# Fitting a nanobody to a MarR-type protein

How can one binder suit a surface where greasy side chains, polar groups and charges of both signs lie close together? This site on an HTH MarR-type domain-containing protein poses that problem across its helices and loops. All structures and binding outcomes here are computed, not measured.

Target sequence: MDKPMLVFKRFGHQIHLMVQKEAKRCGIEFMGGPQGQVLRFLDCREQDQELTLIKDIEQELNVTKSVASNLVKRMVQNGLVELEASPSDKRAKFVHLTEKSRSQMKQVKSFFDRIDRSLLDGVSEEKLAIFEEVMAQLQANVEKIGGEDEETR

Starting nanobody: EVQLVESGGGVVQPGRSLRLSCAASGFTFSSYYMHWVRQAPGKGLEWIGNILDPEWTYYNPSLKSLVTISRDDSTNTLYLQMNSLRAEDTAIYYCARARSTDGYSLFFGGEILSWGKGTLVTVSS

Folding the sequences together gives this model.
């Protein structure tokens, strides 16, 4: 019925409203920025069974040692991470999620997993594959239109 | 070459307002989340917020009432409006380019891929 551009705009808005409503209902607070990135990084490292030093955070965030150290220190003060001395080298300190943060990360993952599953309820794997193929073509078409107006600096 | 260039910084009196700009080039601006992040002297990075579009705009809760992030995809420019400036808002302000592939990554503001050079704002009485 509606033209594709209107369908996409309206659907995106509906998804936004639903995510905001569900996040508020579940008590989910968005945690953007450097602290959020550290939490995500530590979560990934734990899943890979890798220990994390402050220098790993420096590299992940592309920041200086001083910036990473101060960020970690503040996160310790806020109860988001904790430091552990290496059993074999007291000078090496590992950065870990606190149980509070780990629980919060699990809650956030479950929230988005539930949203994604609910959106696809009643959509067969075959139809989803076709949808993905169509969306890829539409994205390519949009880029082609934009590319025709390429500017020279 | 991806470039992010902030401007609009300078010395401003407490209580006044200031609008910062970030000019973007070398990538399809409209396809990326953009962030504002600041660093006060001797402090760590503090996230201000991010934006993909007006509906997907998130703010640091402690700053939400004081700042507004917007973007103009037709001019490849990101904006930060700051109101009621205080001495503690003195900082170098950076824009950053980010990408997200799922809702979980979006919750953390996406993966920051590149940073601008920063613009200094000094709030001085």
């Amino acid at each position: 019925m509606d033209k594709p551009m209107l369908v996409f705009k309206r659907f995106g808005h509906q998804i936004h409203l639903m995510v905001q409503k569900e996040a508020k209902r579940c008590g989910i607070e968005f945690m953007g920025g450097p602290q959020g990135q550290v939490l995500r990084f530590l979560d990934c490292r734990e899943q890979d069974q890798e220990l994390t030093l402050i220098k790993d955070i420096e590299q992940e965030l592309n920041v200086t040692k001083s910036v990473a150290s101060n960020l970690v220190k503040r996160m310790v003060q806020n109860g988001l991470v904790e430091l552990e001395a290496s059993p074999s080298d007291k000078r090496a300190k590992f950065v870990h999620l606190t149980e509070k943060s780990r629980s919060q990360m699990k809650q956030v993952k479950s929230f988005f997993d539930r949203i994604d599953r609910s959106l696809l309820d009643g959509v067969s794997e075959e139809k989803l594959a076709i949808f993905e193929e169509v969306m890829a073509q539409l994205q390519a078409n949009v880029e082609k239109i934009g590319g025709e107006d390429e500017e020279t600096r | 070459e991806v470039q992010l260039v902030e401007s609009g910084g300078g010395v401003v009196q407490p209580g006044r307002s200031l609008r910062l700009s970030c000019a973007a080039s070398g990538f399809t601006f409209s396809s990326y989340y953009m962030h504002w992040v600041r660093q006060a002297p001797g402090k760590g990075l503090e996230w201000i917020g991010n934006i993909l579009d007006p509906e997907w705009t998130y703010y640091n809760p402690s700053l939400k009432s004081l700042v507004t992030i917007s973007r103009d995809d037709s001019t490849n420019t990101l904006y930060l409006q700051m109101n009621s400036l205080r001495a503690e808002d003195t900082a170098i302000y950076y824009c950053a380019r980010a990408r997200s592939t799922d809702g979980y990554s979006l919750f953390f503001g996406g993966e920051i891929l590149s940073w601008g050079k920063g613009t200094l704002v000094t709030v001085s009485s």

Numbering runs sequentially along each chain, with no antibody scheme. Each design edits the template, meaning the best binder so far.

## Design 1: W56Y

Problem: Binder W56, in CDR2, rests against target H16 and V19. Does W56Y give better predicted affinity than the template has?

Solution: Yes, far better, and the edit is carried forward. Y56 keeps the H16 contact and hydrogen bonds to the backbone of target G12, so a smaller ring with a hydroxyl may suit this helix. Among changes elsewhere, binder D102 gains a salt bridge to target R40, and binder L113 a backbone hydrogen bond to target N62.

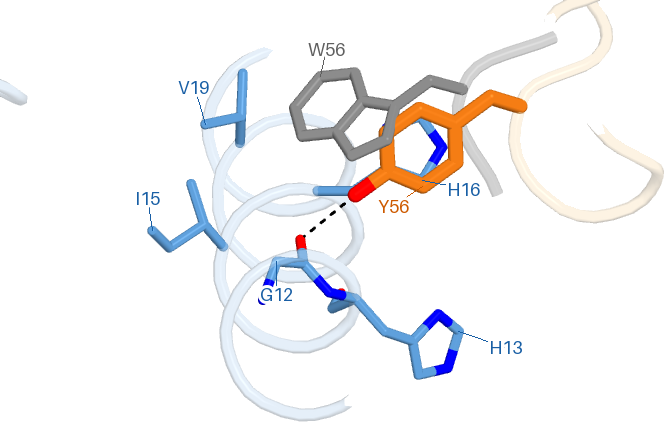
W56Y, with the old side chain gray, the new one orange, and target G12, H13, I15, H16 and V19 blue. Throughout, dashed lines are the polar contacts of just the one model drawn; the description keeps to bonds found in a majority of the models.

## Design 2: E111R

Problem: Binder E111, in CDR3, touches target Q37 and forms a salt bridge with R40. What does E111R do to predicted affinity?

Solution: It reduces it sharply. R111 still touches Q37 but pairs with target E60. The pose shifts, and binder E55 loses its backbone hydrogen bond to target H16. The new charge pair apparently cannot repay these losses.

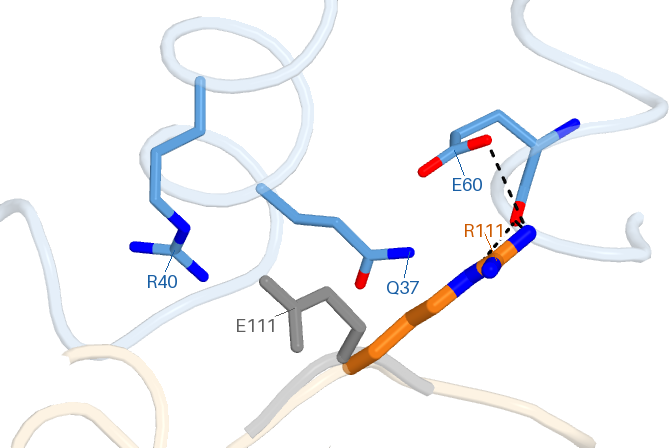
E111R beside target Q37, R40 and E60.

## Design 3: D102T

Problem: Binder D102, in CDR3, also pairs with target R40. Does D102T enhance modelled binding?

Solution: No, it greatly reduces it. No reliable pose emerges, plausibly because neutral threonine cannot make the salt bridge.

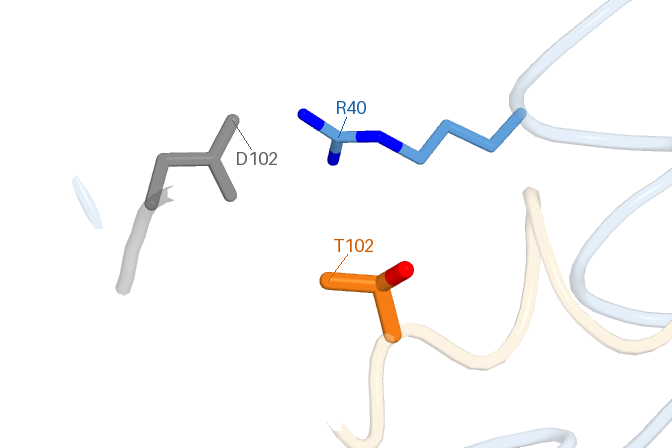
D102T laid onto the template's pose, with target R40.

## Design 4: I112V

Problem: Binder I112, in CDR3, lies against target P34, and its backbone hydrogen bonds to target Q37. Does I112V tend to improve or spoil predicted binding?

Solution: It spoils it badly, leaving the binder's placement uncertain. Valine is just one carbon smaller, which suggests a demanding fit against the proline.

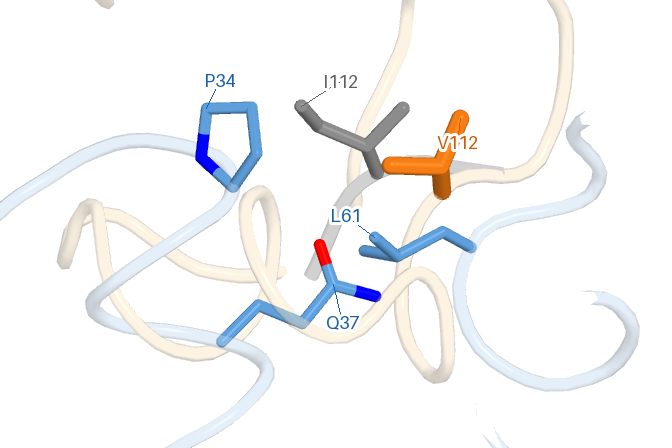
I112V laid onto the template's pose, with target P34, Q37 and L61.

## Design 5: I112H

Problem: Histidine puts a polar ring where binder I112 meets target P34. Would you expect I112H to destabilise the complex?

Solution: Yes, the complex is predicted to be much less stable, with no dependable pose. A flat, polar ring probably cannot reproduce isoleucine's hydrophobic packing.

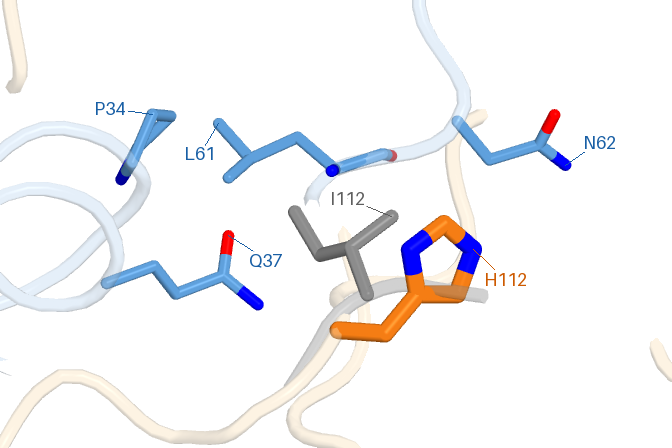
I112H near target P34, Q37, L61 and N62.

## Design 6: Y104F

Problem: Binder Y104, in CDR3, contacts target R40, M105, V108 and F112. What is the binding outcome of Y104F?

Solution: A predicted reduction. F104 keeps the first three contacts but trades target F112 for K109. The hydroxyl may help position the ring, though it has no identified hydrogen bond to the target in this template.

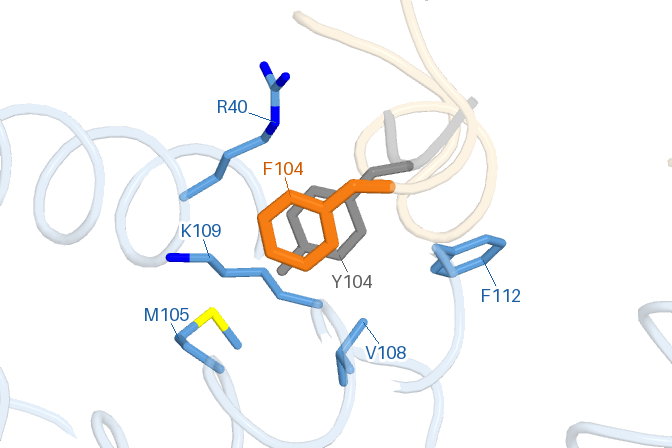
Y104F among target R40, M105, V108, K109 and F112.

## Design 7: F108I

Problem: Binder F108, in CDR3, nestles against target F30, M31, G32 and V108. Does F108I give better affinity than the template has?

Solution: No, predicted affinity is far poorer, and the pose is unresolved. The smaller, branched side chain probably cannot span the target's loop and helix as a ring does.

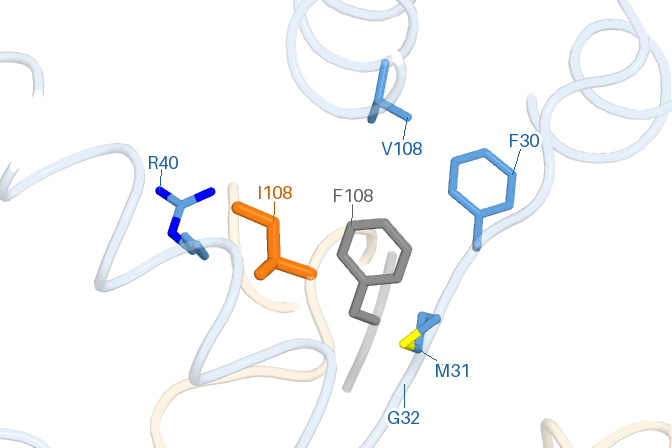
F108I laid onto the template's pose, with target F30, M31, G32, R40 and V108.

## Design 8: I112S

Problem: Serine offers a small, polar side chain where binder I112 touches target P34. What does I112S do to predicted affinity?

Solution: It reduces it greatly, and no trustworthy pose remains. Serine likely supplies too little nonpolar surface to cover the proline.

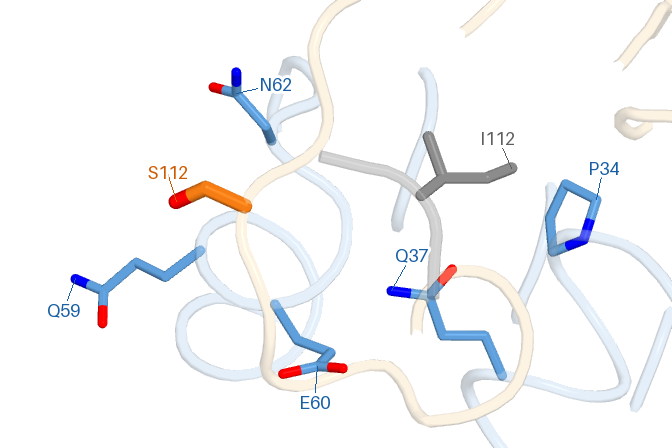
I112S laid onto the template's pose, with target P34, Q37, Q59, E60 and N62.

## Design 9: D102Q

Problem: Glutamine puts a longer, neutral amide where binder D102 pairs with target R40. Does D102Q enhance modelled binding?

Solution: No, it reduces it severely, and the binder cannot be placed reliably. Together with D102T, this suggests that polarity alone cannot replace the negative charge in this template.

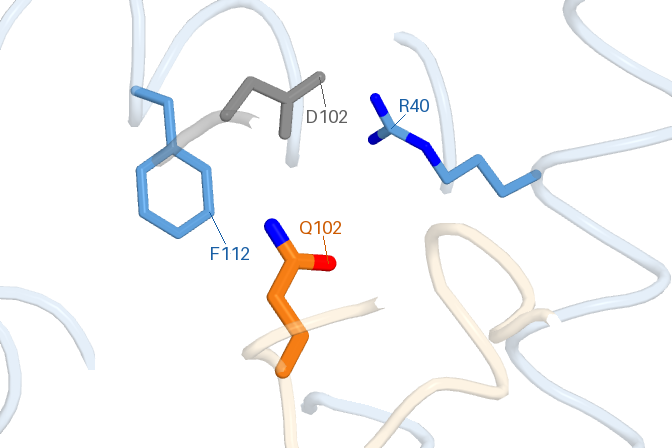
D102Q laid onto the template's pose, with target R40 and F112.

## Design 10: Y58D

Problem: Binder Y58, in CDR2, leans on target H16 and hydrogen bonds to it. Does Y58D tend to improve or spoil predicted binding?

Solution: It spoils it by a wide margin, with no convincing pose. Aspartate probably lacks both the reach and the packing surface of tyrosine.

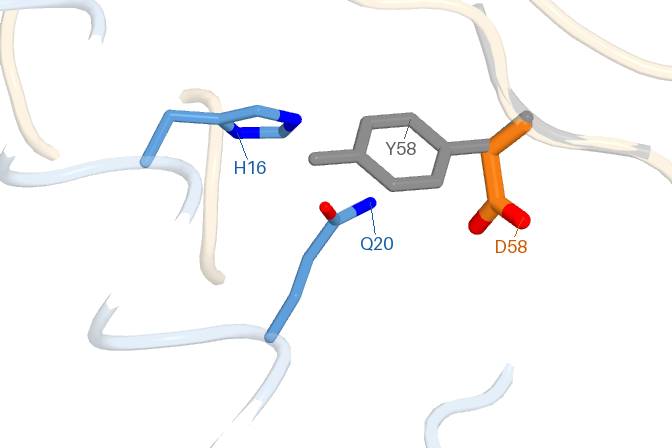
Y58D laid onto the template's pose, with target H16 and Q20.

## Design 11: L113D

Problem: Binder L113, in CDR3, hydrogen bonds through its backbone to target N62. Would you expect L113D to destabilise the complex?

Solution: No, the complex is predicted to be much more stable, and L113D joins W56Y in the template. D113 keeps the backbone bond. Binder Y104 gains a hydrogen bond to target D116 while leaving target R40 and V108. Binder D102 loses its salt bridge, and binder E111 comes close to the like-charged target E60. Aspartate may favor a different arrangement of CDR3, but these mixed changes do not clearly explain the gain.

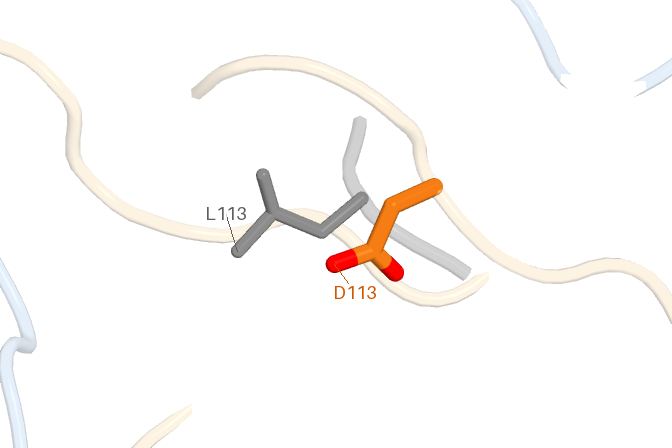
L113D, with no target residue close enough to be drawn.

## Design 12: S105R

Problem: Binder S105, in CDR3, makes no consistent contact with the target. What is the binding outcome of S105R?

Solution: A predicted reduction. R105 finds no lasting partner either, and binder Y104 adds packing against target D116. The contacts leave the decline unexplained.

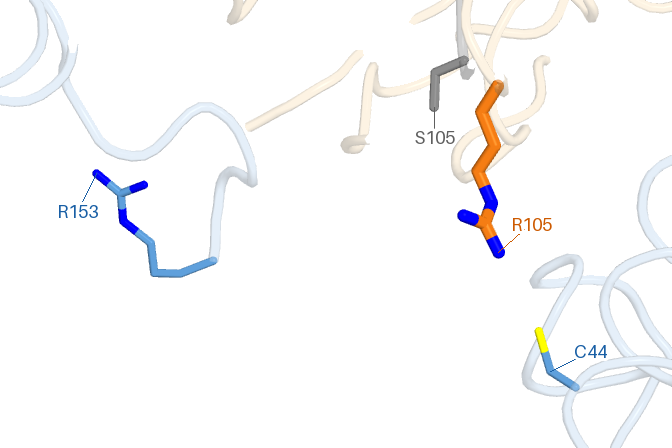
S105R with target C44 and R153.

## Design 13: F108W

Problem: Binder F108 now touches target F30, R40, V108 and F112. Does F108W give better affinity than the template has?

Solution: No, predicted affinity is about equal, so the template keeps phenylalanine. W108 retains only the F30 and R40 contacts. Set beside F108I, this suggests that an aromatic face matters more than its exact size.

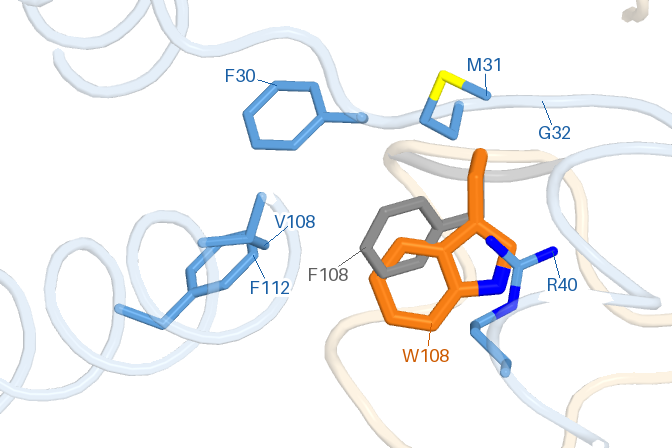
F108W among target F30, M31, G32, R40, V108 and F112.

## Design 14: I112W

Problem: Binder I112 still meets target P34 and bonds through its backbone to target Q37. What does I112W do to predicted affinity?

Solution: It reduces it steeply, leaving no credible pose. The bulky indole probably crowds a space that suits isoleucine.

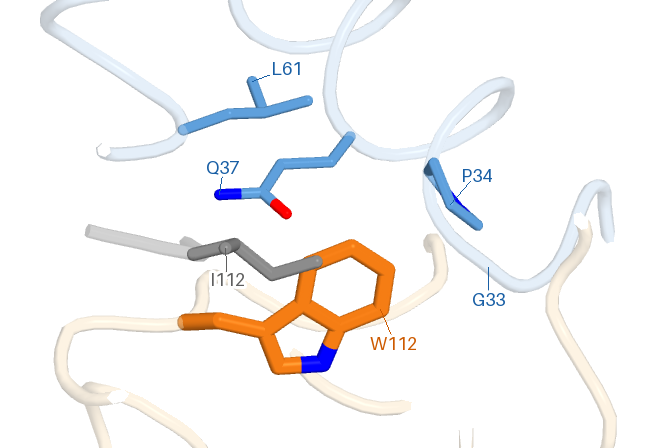
I112W near target G33, P34, Q37 and L61.

## Design 15: F107L

Problem: Binder F107, in CDR3, sits against target V19, F30 and F112. Does F107L enhance modelled binding?

Solution: No, it reduces it. L107 reaches only F112, and binder F108 loses target V108. Binder Y58 and S105 gain contacts with target H16 and R40 respectively, but these apparently cannot offset the thinner hydrophobic cluster.

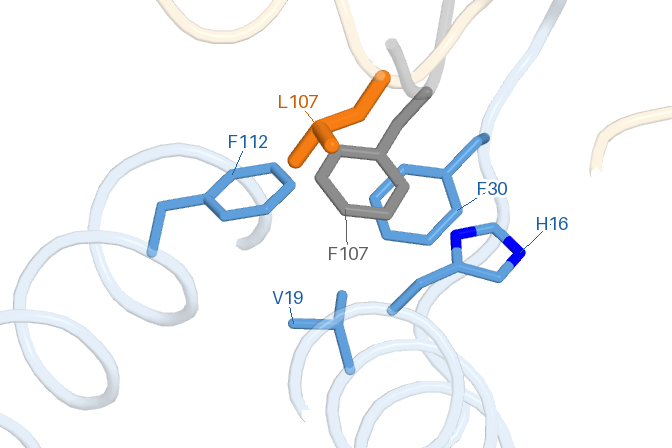
F107L among target H16, V19, F30 and F112.

## The best design: W56Y/L113D

W56Y/L113D ranks highest, with a confidently modelled interface and far better predicted binding than the start.

Final sequence: EVQLVESGGGVVQPGRSLRLSCAASGFTFSSYYMHWVRQAPGKGLEWIGNILDPEYTYYNPSLKSLVTISRDDSTNTLYLQMNSLRAEDTAIYYCARARSTDGYSLFFGGEIDSWGKGTLVTVSS

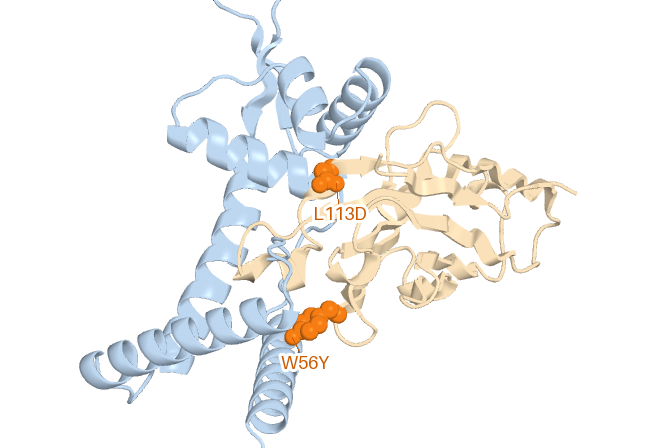
The whole final complex, with the target pale blue, the binder pale orange and the W56Y/L113D side chains as orange spheres.

## What this target wants

The predictions favor aromatic CDR3 side chains against the target's hydrophobic patch around F30 and F112: phenylalanine at binder position 107, phenylalanine or tryptophan at 108, and tyrosine at 104, which can hydrogen bond to target D116. They favor isoleucine at binder position 112, against target P34, and aspartate over leucine at 113.

In CDR2, they favor tyrosines at 56 and 58, near target H16. Binder E55 also engages that helix, while framework V37, L45 and W47 surround target P34, though no design tests these four.

The predictions argue against neutralising binder D102, although its salt bridge is absent from the final complex. They also disfavor arginine at binder positions 105 and 111, removing the ring at 58, 107 or 108, and making 112 smaller, bulkier or more polar.